Fitting a nanobody to dynein axonemal light chain 4

This site on pig dynein axonemal light chain 4 mixes nonpolar side chains with glutamates, across a helix and a neighbouring loop and strand. A binder must cover the greasy patches without leaving carboxylates cut off from water or polar partners.

Target sequence: MGETEGKKDEADYKRLQTFPLVRHSDMPEEMRVETMELCVTACEKFSNNNESAAKMIKETMDKKFGSSWHVVIGEGFGFEITHEVKNLLYLYFGGTLAVCVWKCS

Starting nanobody: QLQLVESGGGLVQAGGSLRLSCTASGSAYWMGWFRQGPGKEREFVASIATSSGRTYYADSVKGRFTISRDNAKNTLYLQMNSLKSEDTAVYYCAADSRGLFNGEFDHWGKGTRVTVSS

Here is the predicted structure of the unmutated complex.
């Protein structure tokens, strides 16, 4: 791991660990805002139960934007997925928790 | 073009209080306060999501500072209580007008100086 790059990334991450950080999204602006707020709400409501948070996010997204949505919440995971264009949001919450939300029928 | 104008900075004794204001010429999805002390990197202080009202604070100011917004006046506030010498900094208002939520605020004020004396 590059000492300089890793240190800078970690320092930035620490400064932002007190609020959510959207890492990547191709969603339209209003959808991105609604989806980010939903993710934060679910993770705060179910702060000790990632499965319940993921269920809330998926069910709400399916209802609002049509099925089928998928949600992964955790720490230290990698992912590679195929998603419908304009239907992906990937965010960090609380500095260490990652939430990935995407649509793929 | 979104413009942000800070005011309310000044000299205050340790233990004192000060309220900063930031008037915005337009809307944004997130607004926040950052600060930069002498010889230090700019650091996050507090932010507020404009639609939900959800607030976030850096650990160093939690319990002492309060961020709020007056939607009718399109004005962001930072109430700073129990001030310490380490709070001395230039305070910047920032806004995310594009709803990116990626830590990149696209509009910044010129800053207002706060000096906390012993």
């Amino acid at each position: 791991m590059g000492e300089t790059e890793g240190k800078k990334d970690e320092a930035d991450y620490k400064r932002l660990q007190t609020f959510p950080l959207v890492r990547h999204s191709d969603m339209p602006e209003e959808m991105r805002v609604e989806t980010m707020e939903l993710c934060v709400t679910a993770c705060e409501k179910f702060s000790n139960n990632n499965e319940s948070a993921a269920k809330m996010i998926k069910e709400t997204m399916d209802k609002k934007f049509g099925s089928s949505w998928h949600v992964v919440i955790g720490e230290g995971f990698g992912f590679e997925i195929t998603h419908e264009v304009k239907n992906l949001l990937y965010l960090y919450f609380g500095g260490t928790l990652a939430v990935c939300v995407w649509k793929c029928s | 073009q979104l413009q942000l104008v800070e005011s309310g900075g000044g000299l205050v004794q340790a233990g004192g209080s000060l309220r900063l204001s930031c008037t915005a010429s337009g809307s944004a999805y997130w607004m926040g306060w950052f600060r930069q002390g002498p010889g230090k990197e700019r650091e996050f202080v507090a932010s507020i999501a404009t639609s939900s009202g959800r607030t976030y604070y850096a650990d160093s100011v939690k319990g002492r500072f309060t961020i709020s917004r007056d939607n009718a006046k399109n004005t962001l506030y930072l109430q700073m209580n129990s001030l310490k010498s380490e709070d001395t900094a230039v305070y910047y208002c920032a806004a995310d007008s594009r709803g990116l939520f990626n830590g990149e605020f696209d509009h910044w004020g010129k800053g207002t100086r706060v000096t906390v004396s012993s």

All structures and binding changes here are computed predictions, not experimental observations. Numbering runs sequentially along each chain, without an antibody scheme.

Initially, binder Trp30, Phe44 and Tyr56 gather around target Phe19, while binder Tyr29, Ser52 and Arg54 meet the helix glutamates. Binder Arg98, Gly99 and Phe101 form hydrogen bonds through their backbones. This design is the current lead until a mutant improves on it.

Problem 1. What happens when binder Arg98 changes to Lys and Asn102 to Ser?

Solution. The mutant is predicted to bind far worse. Arg98 had a backbone hydrogen bond to target Arg32, and Asn102 only grazed target Leu21 and Val22. The mutant has no reliable placement, so contacts cannot show which mutation is responsible.

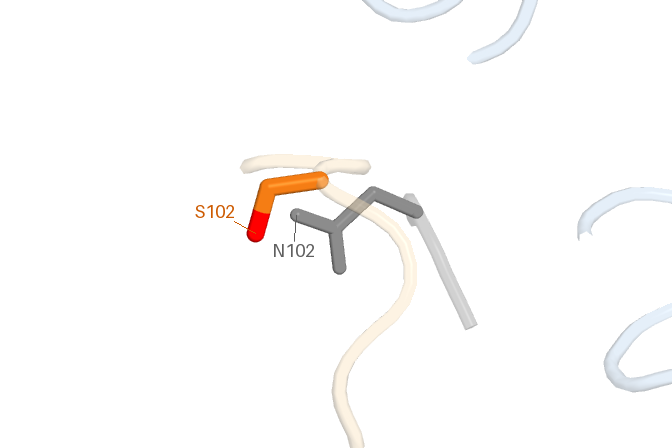
Asn102 to Ser, with the old binder overlaid on the new pose: old side chain gray, new orange, and no target residue (otherwise blue) near enough to draw. Only one of the repeated predictions is pictured each time, with dashes for its possible hydrogen bonds; a bond that most other predictions lack is treated as absent in the text.

Problem 2. How does binder Gly99 to Leu fare?

Solution. Predicted affinity decreases sharply. Gly99 offered its backbone to target Arg32, and with leucine no dependable complex emerges. The loop may lack room for a side chain here, or need glycine's flexibility.

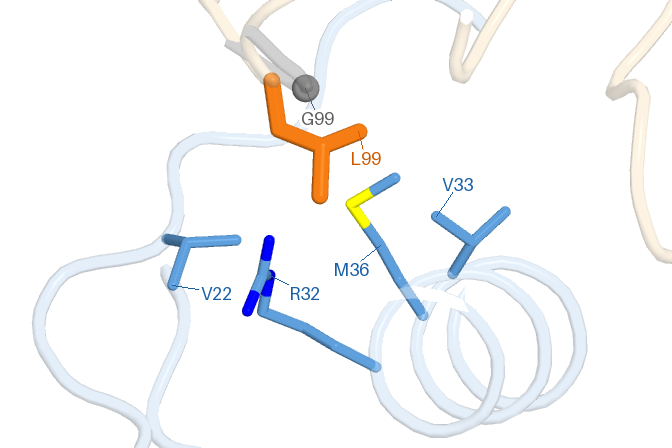
Gly99 to Leu, old binder overlaid on the new pose, with target Val22, Arg32, Val33 and Met36.

Problem 3. What does binder Ala49 to Phe do?

Solution. This mutant is predicted to bind better and becomes the current lead. Alanine scarcely reached target Glu37, whereas the ring rests against target Pro20 and Met36. Filling this nonpolar space plausibly outweighs binder Trp30 losing touch with Pro20.

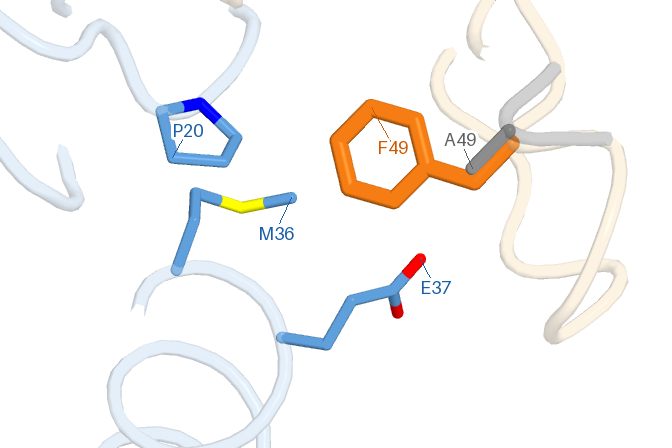
Ala49 to Phe, with target Pro20, Met36 and Glu37.

Problem 4. What follows from pairing binder Ser51 to Arg with Arg98 to Lys?

Solution. Predicted affinity increases, and both mutations are kept. Ser51 had no lasting partner, but Arg51 forms a salt bridge with target Glu30 and lies against Val33. Lys98 preserves the backbone bond to target Arg32. Its acceptance here casts suspicion on Ser102 in the first mutant, though the backgrounds differ.

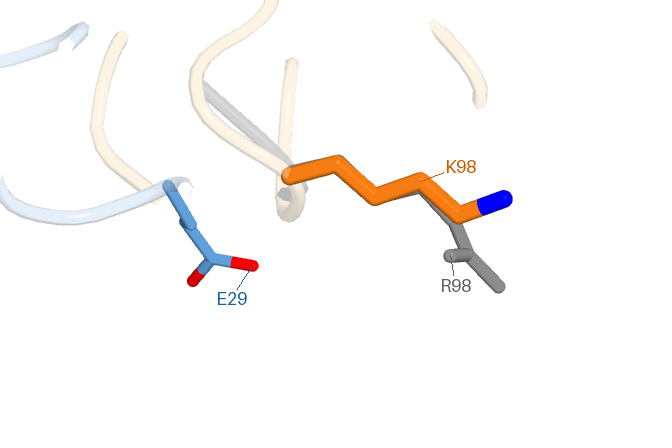
Arg98 to Lys, with target Glu29.

Problem 5. How does binder Phe49 to Leu compare with the current lead?

Solution. It is predicted to bind slightly worse. Leucine keeps target Met36 but misses Pro20, suggesting that reach matters. Binder Ser52 and Arg54 also lose their polar links to target Glu37.

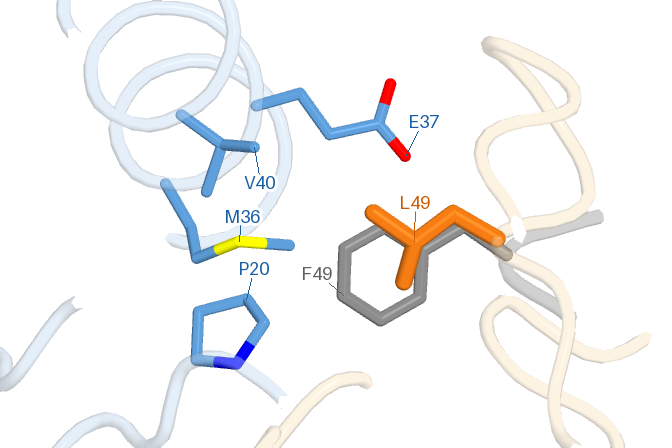
Phe49 to Leu, with target Pro20, Met36, Glu37 and Val40.

Problem 6. What if binder Arg51 returns to Ser?

Solution. Predicted affinity decreases. The bridge to target Glu30 and the contact with Val33 disappear, leaving serine just brushing Glu37. Because Lys98 stays, this mutant isolates the benefit of Arg51, whose length and charge appear to suit the acidic helix.

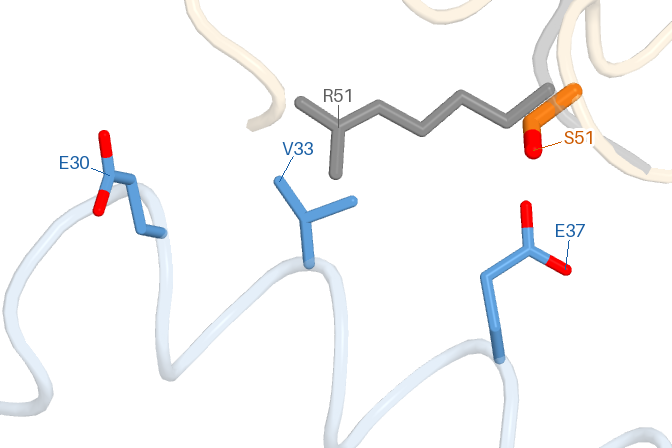
Arg51 to Ser, with target Glu30, Val33 and Glu37.

Problem 7. What is the effect of binder Lys98 to Tyr?

Solution. Much worse binding is predicted. Lysine bonded to target Arg32 through its backbone, which tyrosine could also do, yet the mutant finds no convincing position. Ring bulk or lost charge may be responsible.

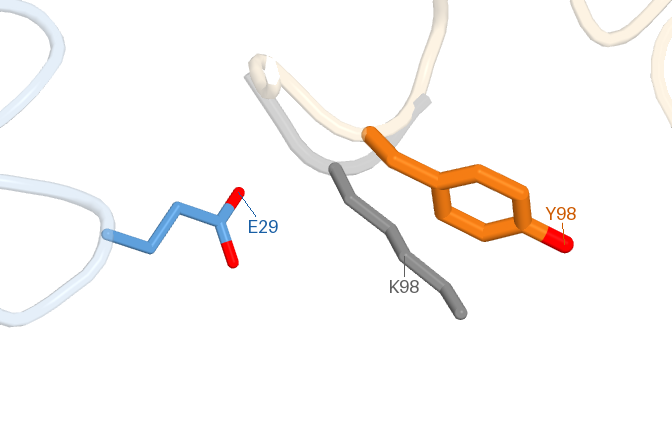
Lys98 to Tyr, with target Glu29.

Problem 8. Where does binder Ser52 to His leave the design?

Solution. It is predicted to bind worse. Histidine keeps the hydrogen bond to target Glu37 and adds packing there. However, binder Arg51 switches from target Glu30 to Glu37, and binder Arg54 loses its Glu37 bridge, so the ring may be disturbing its neighbours.

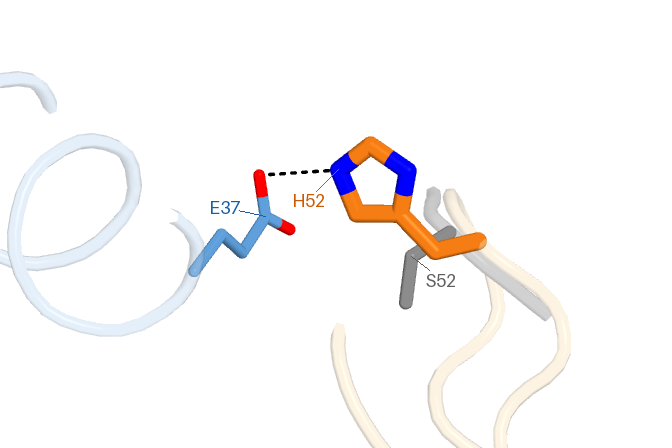
Ser52 to His, with target Glu37.

Problem 9. What comes of binder Lys98 to Ala?

Solution. Predicted affinity decreases. The backbone bond to target Arg32 survives, although binder Ser52 and Arg54 release target Glu37. Together with the tyrosine result, this suggests that a long, positive side chain matters, perhaps because target Glu29 lies nearby.

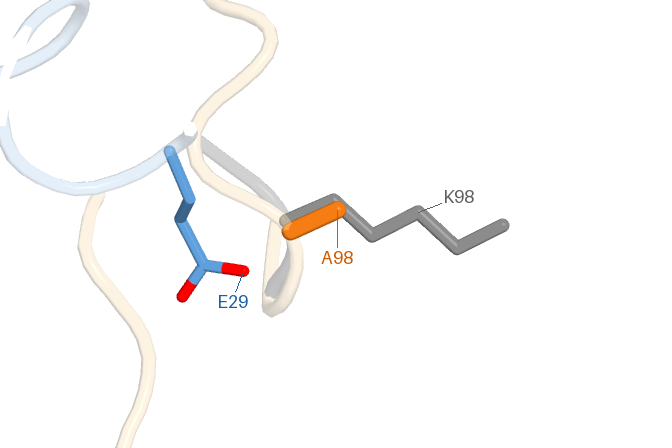
Lys98 to Ala, with target Glu29.

Problem 10. How does the interface respond to binder Phe49 to Arg?

Solution. Predicted affinity is about the same, so Phe49 stays. Arginine trades packing against target Pro20 and Met36 for a hydrogen bond to the Pro20 backbone. Two different ways of reaching that proline seem comparably useful.

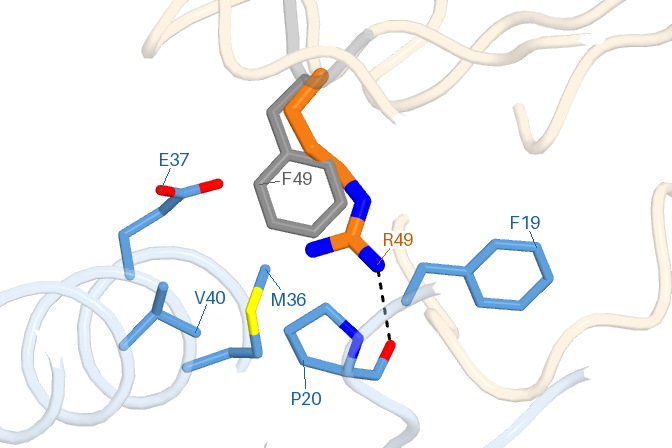
Phe49 to Arg, with target Phe19, Pro20, Met36, Glu37 and Val40.

Problem 11. What do binder Trp30 to Phe and Arg54 to Leu do together?

Solution. The mutant is predicted to bind better and takes over as the current lead. The smaller ring at 30 still meets target Phe19. Leu54 stays against target Val40 and Glu44, giving up salt bridges to Glu37 and Glu44 and a hydrogen bond to Thr41. Meanwhile, binder Phe49 gains target Val40, and binder Arg51 moves from target Glu30 to Glu37. Salt bridges carry a cost in shed water, so nonpolar packing may compensate, but neither mutation can be credited alone.

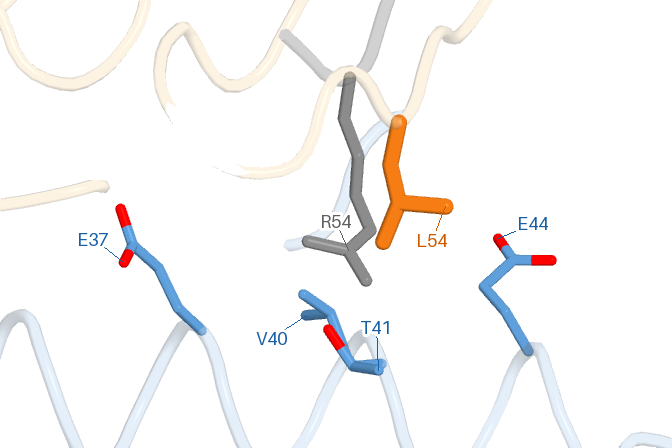
Arg54 to Leu, with target Glu37, Val40, Thr41 and Glu44.

Problem 12. What results from binder Arg51 to Lys?

Solution. Predicted binding hardly changes, and Arg51 remains. Lysine loses the salt bridge and only skims target Glu37, while binder Ser52 regains a hydrogen bond there. Positive charge may matter more than one particular bridge.

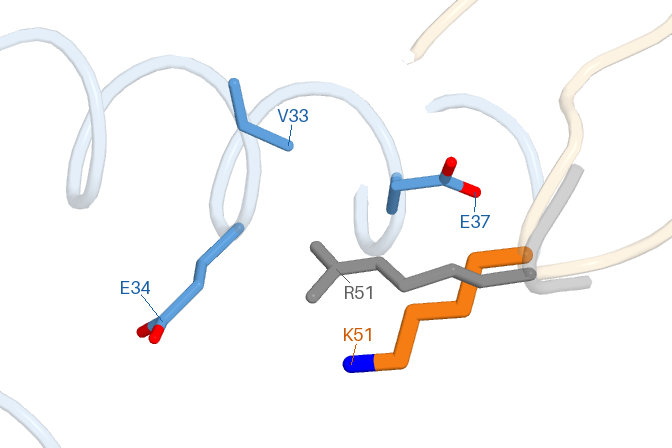
Arg51 to Lys, with target Val33, Glu34 and Glu37.

Problem 13. How does binder Leu54 to Tyr fare alongside Asn102 to Gln?

Solution. The pair leaves predicted affinity essentially level and is not kept. Tyr54 adds target Thr41 to its Val40 and Glu44 contacts, and Gln102 settles against target Val22, which asparagine only grazed. Losing the bridge from binder Arg51 to target Glu37 may offset these additions.

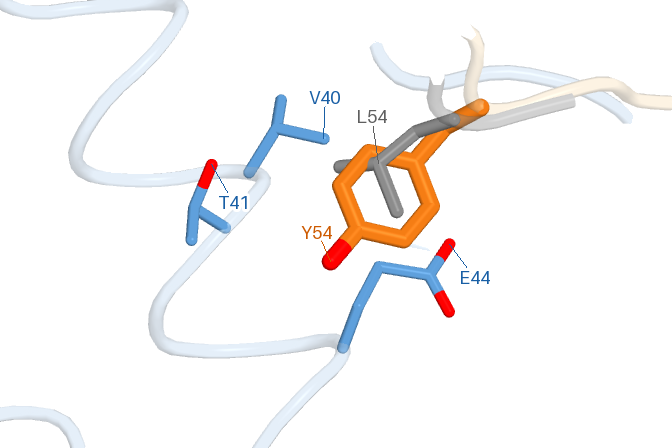
Leu54 to Tyr, with target Val40, Thr41 and Glu44.

Problem 14. What about binder Phe49 to Leu with Leu54 to Arg?

Solution. Predicted affinity probably decreases. Leu49 retains target Met36 and Glu37 but loses Pro20 and Val40. Arg54 bridges to target Glu44 yet also leaves Val40, so reduced nonpolar coverage is a possible cause.

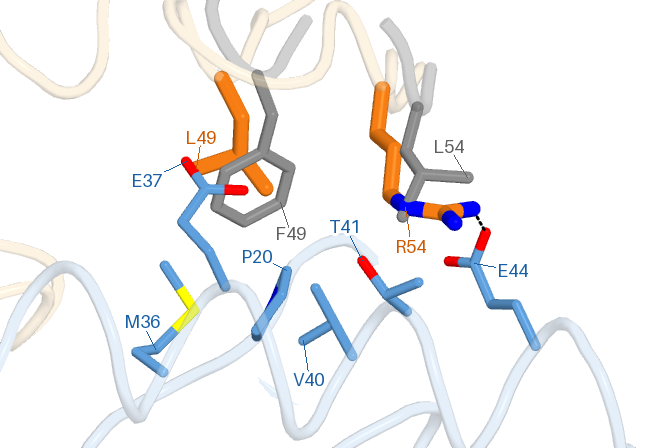
Phe49 to Leu and Leu54 to Arg, with target Pro20, Met36, Glu37, Val40, Thr41 and Glu44.

Problem 15. What does binder Phe49 to Leu do alone, with Leu54 in place?

Solution. The prediction is that it probably binds worse. Position 49 again loses target Pro20 and Val40. The shorter side chain could therefore explain the previous result without any penalty from Arg54.

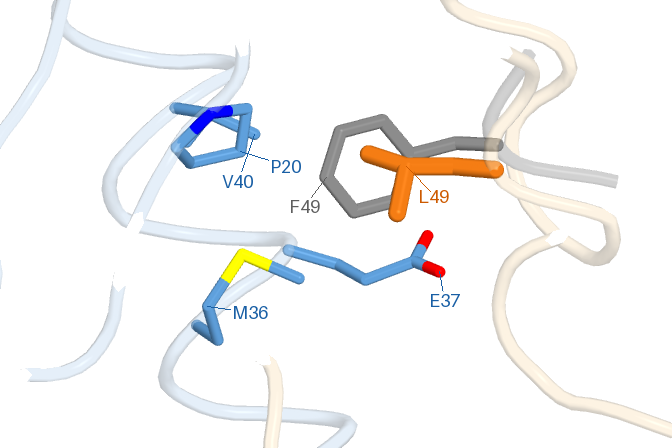
Phe49 to Leu, with target Pro20, Met36, Glu37 and Val40.

Problem 16. What happens with binder Ser52 to Thr?

Solution. Predicted affinity increases, and the mutation is kept. Serine had no persistent contact in the current lead, whereas threonine lies against target Glu37, as binder Arg51 now does too. An extra methyl group seems to fill space without the disturbance histidine caused.

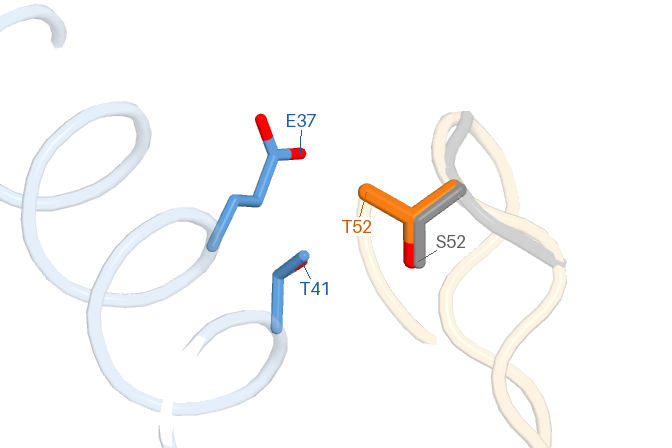
Ser52 to Thr, with target Glu37 and Thr41.

This mutant is the best design overall, with a confidently modelled interface, and is predicted to bind far better than the start. It carries Trp30 to Phe, Ala49 to Phe, Ser51 to Arg, Ser52 to Thr, Arg54 to Leu and Arg98 to Lys.

Final sequence: QLQLVESGGGLVQAGGSLRLSCTASGSAYFMGWFRQGPGKEREFVASIFTRTGLTYYADSVKGRFTISRDNAKNTLYLQMNSLKSEDTAVYYCAADSKGLFNGEFDHWGKGTRVTVSS

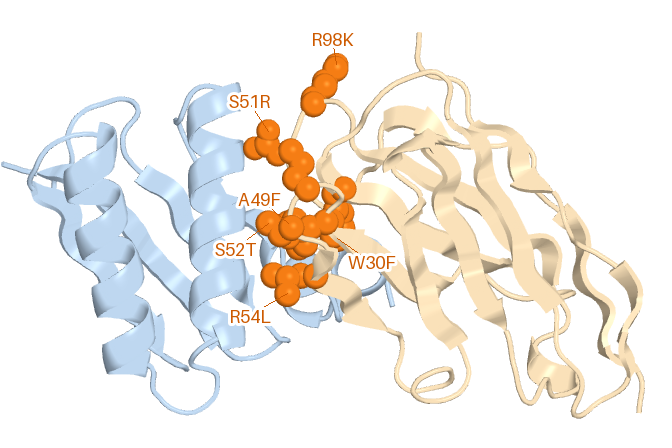
The final complex, with the target pale blue, the binder pale orange and side chains that differ from the start as orange spheres.

Along the target helix, the predictions favor a side chain at binder position 49 long enough to reach across to target Pro20, with phenylalanine also covering Met36 and Val40. Beside target Glu37, they favor a positive residue at binder 51 and a compact threonine at 52. Leucine at binder 54 covers target Val40 and Glu44, and tyrosine may serve too.

Aromatic binder residues carry much of the rest. Phe30, Phe44, Tyr56 and Phe105 surround target Phe19, Tyr29 hydrogen-bonds to target Glu29, and Phe101 pairs backbones with target Val22 while covering Val33 and Met36. Where the binder backbone meets target Arg32, the predictions favor lysine or arginine at 98 and glycine at 99. They disfavor alanine or tyrosine at 98, leucine at 99, serine at 51, histidine at 52, alanine at 49 and, more tentatively, leucine at 49 and serine at 102.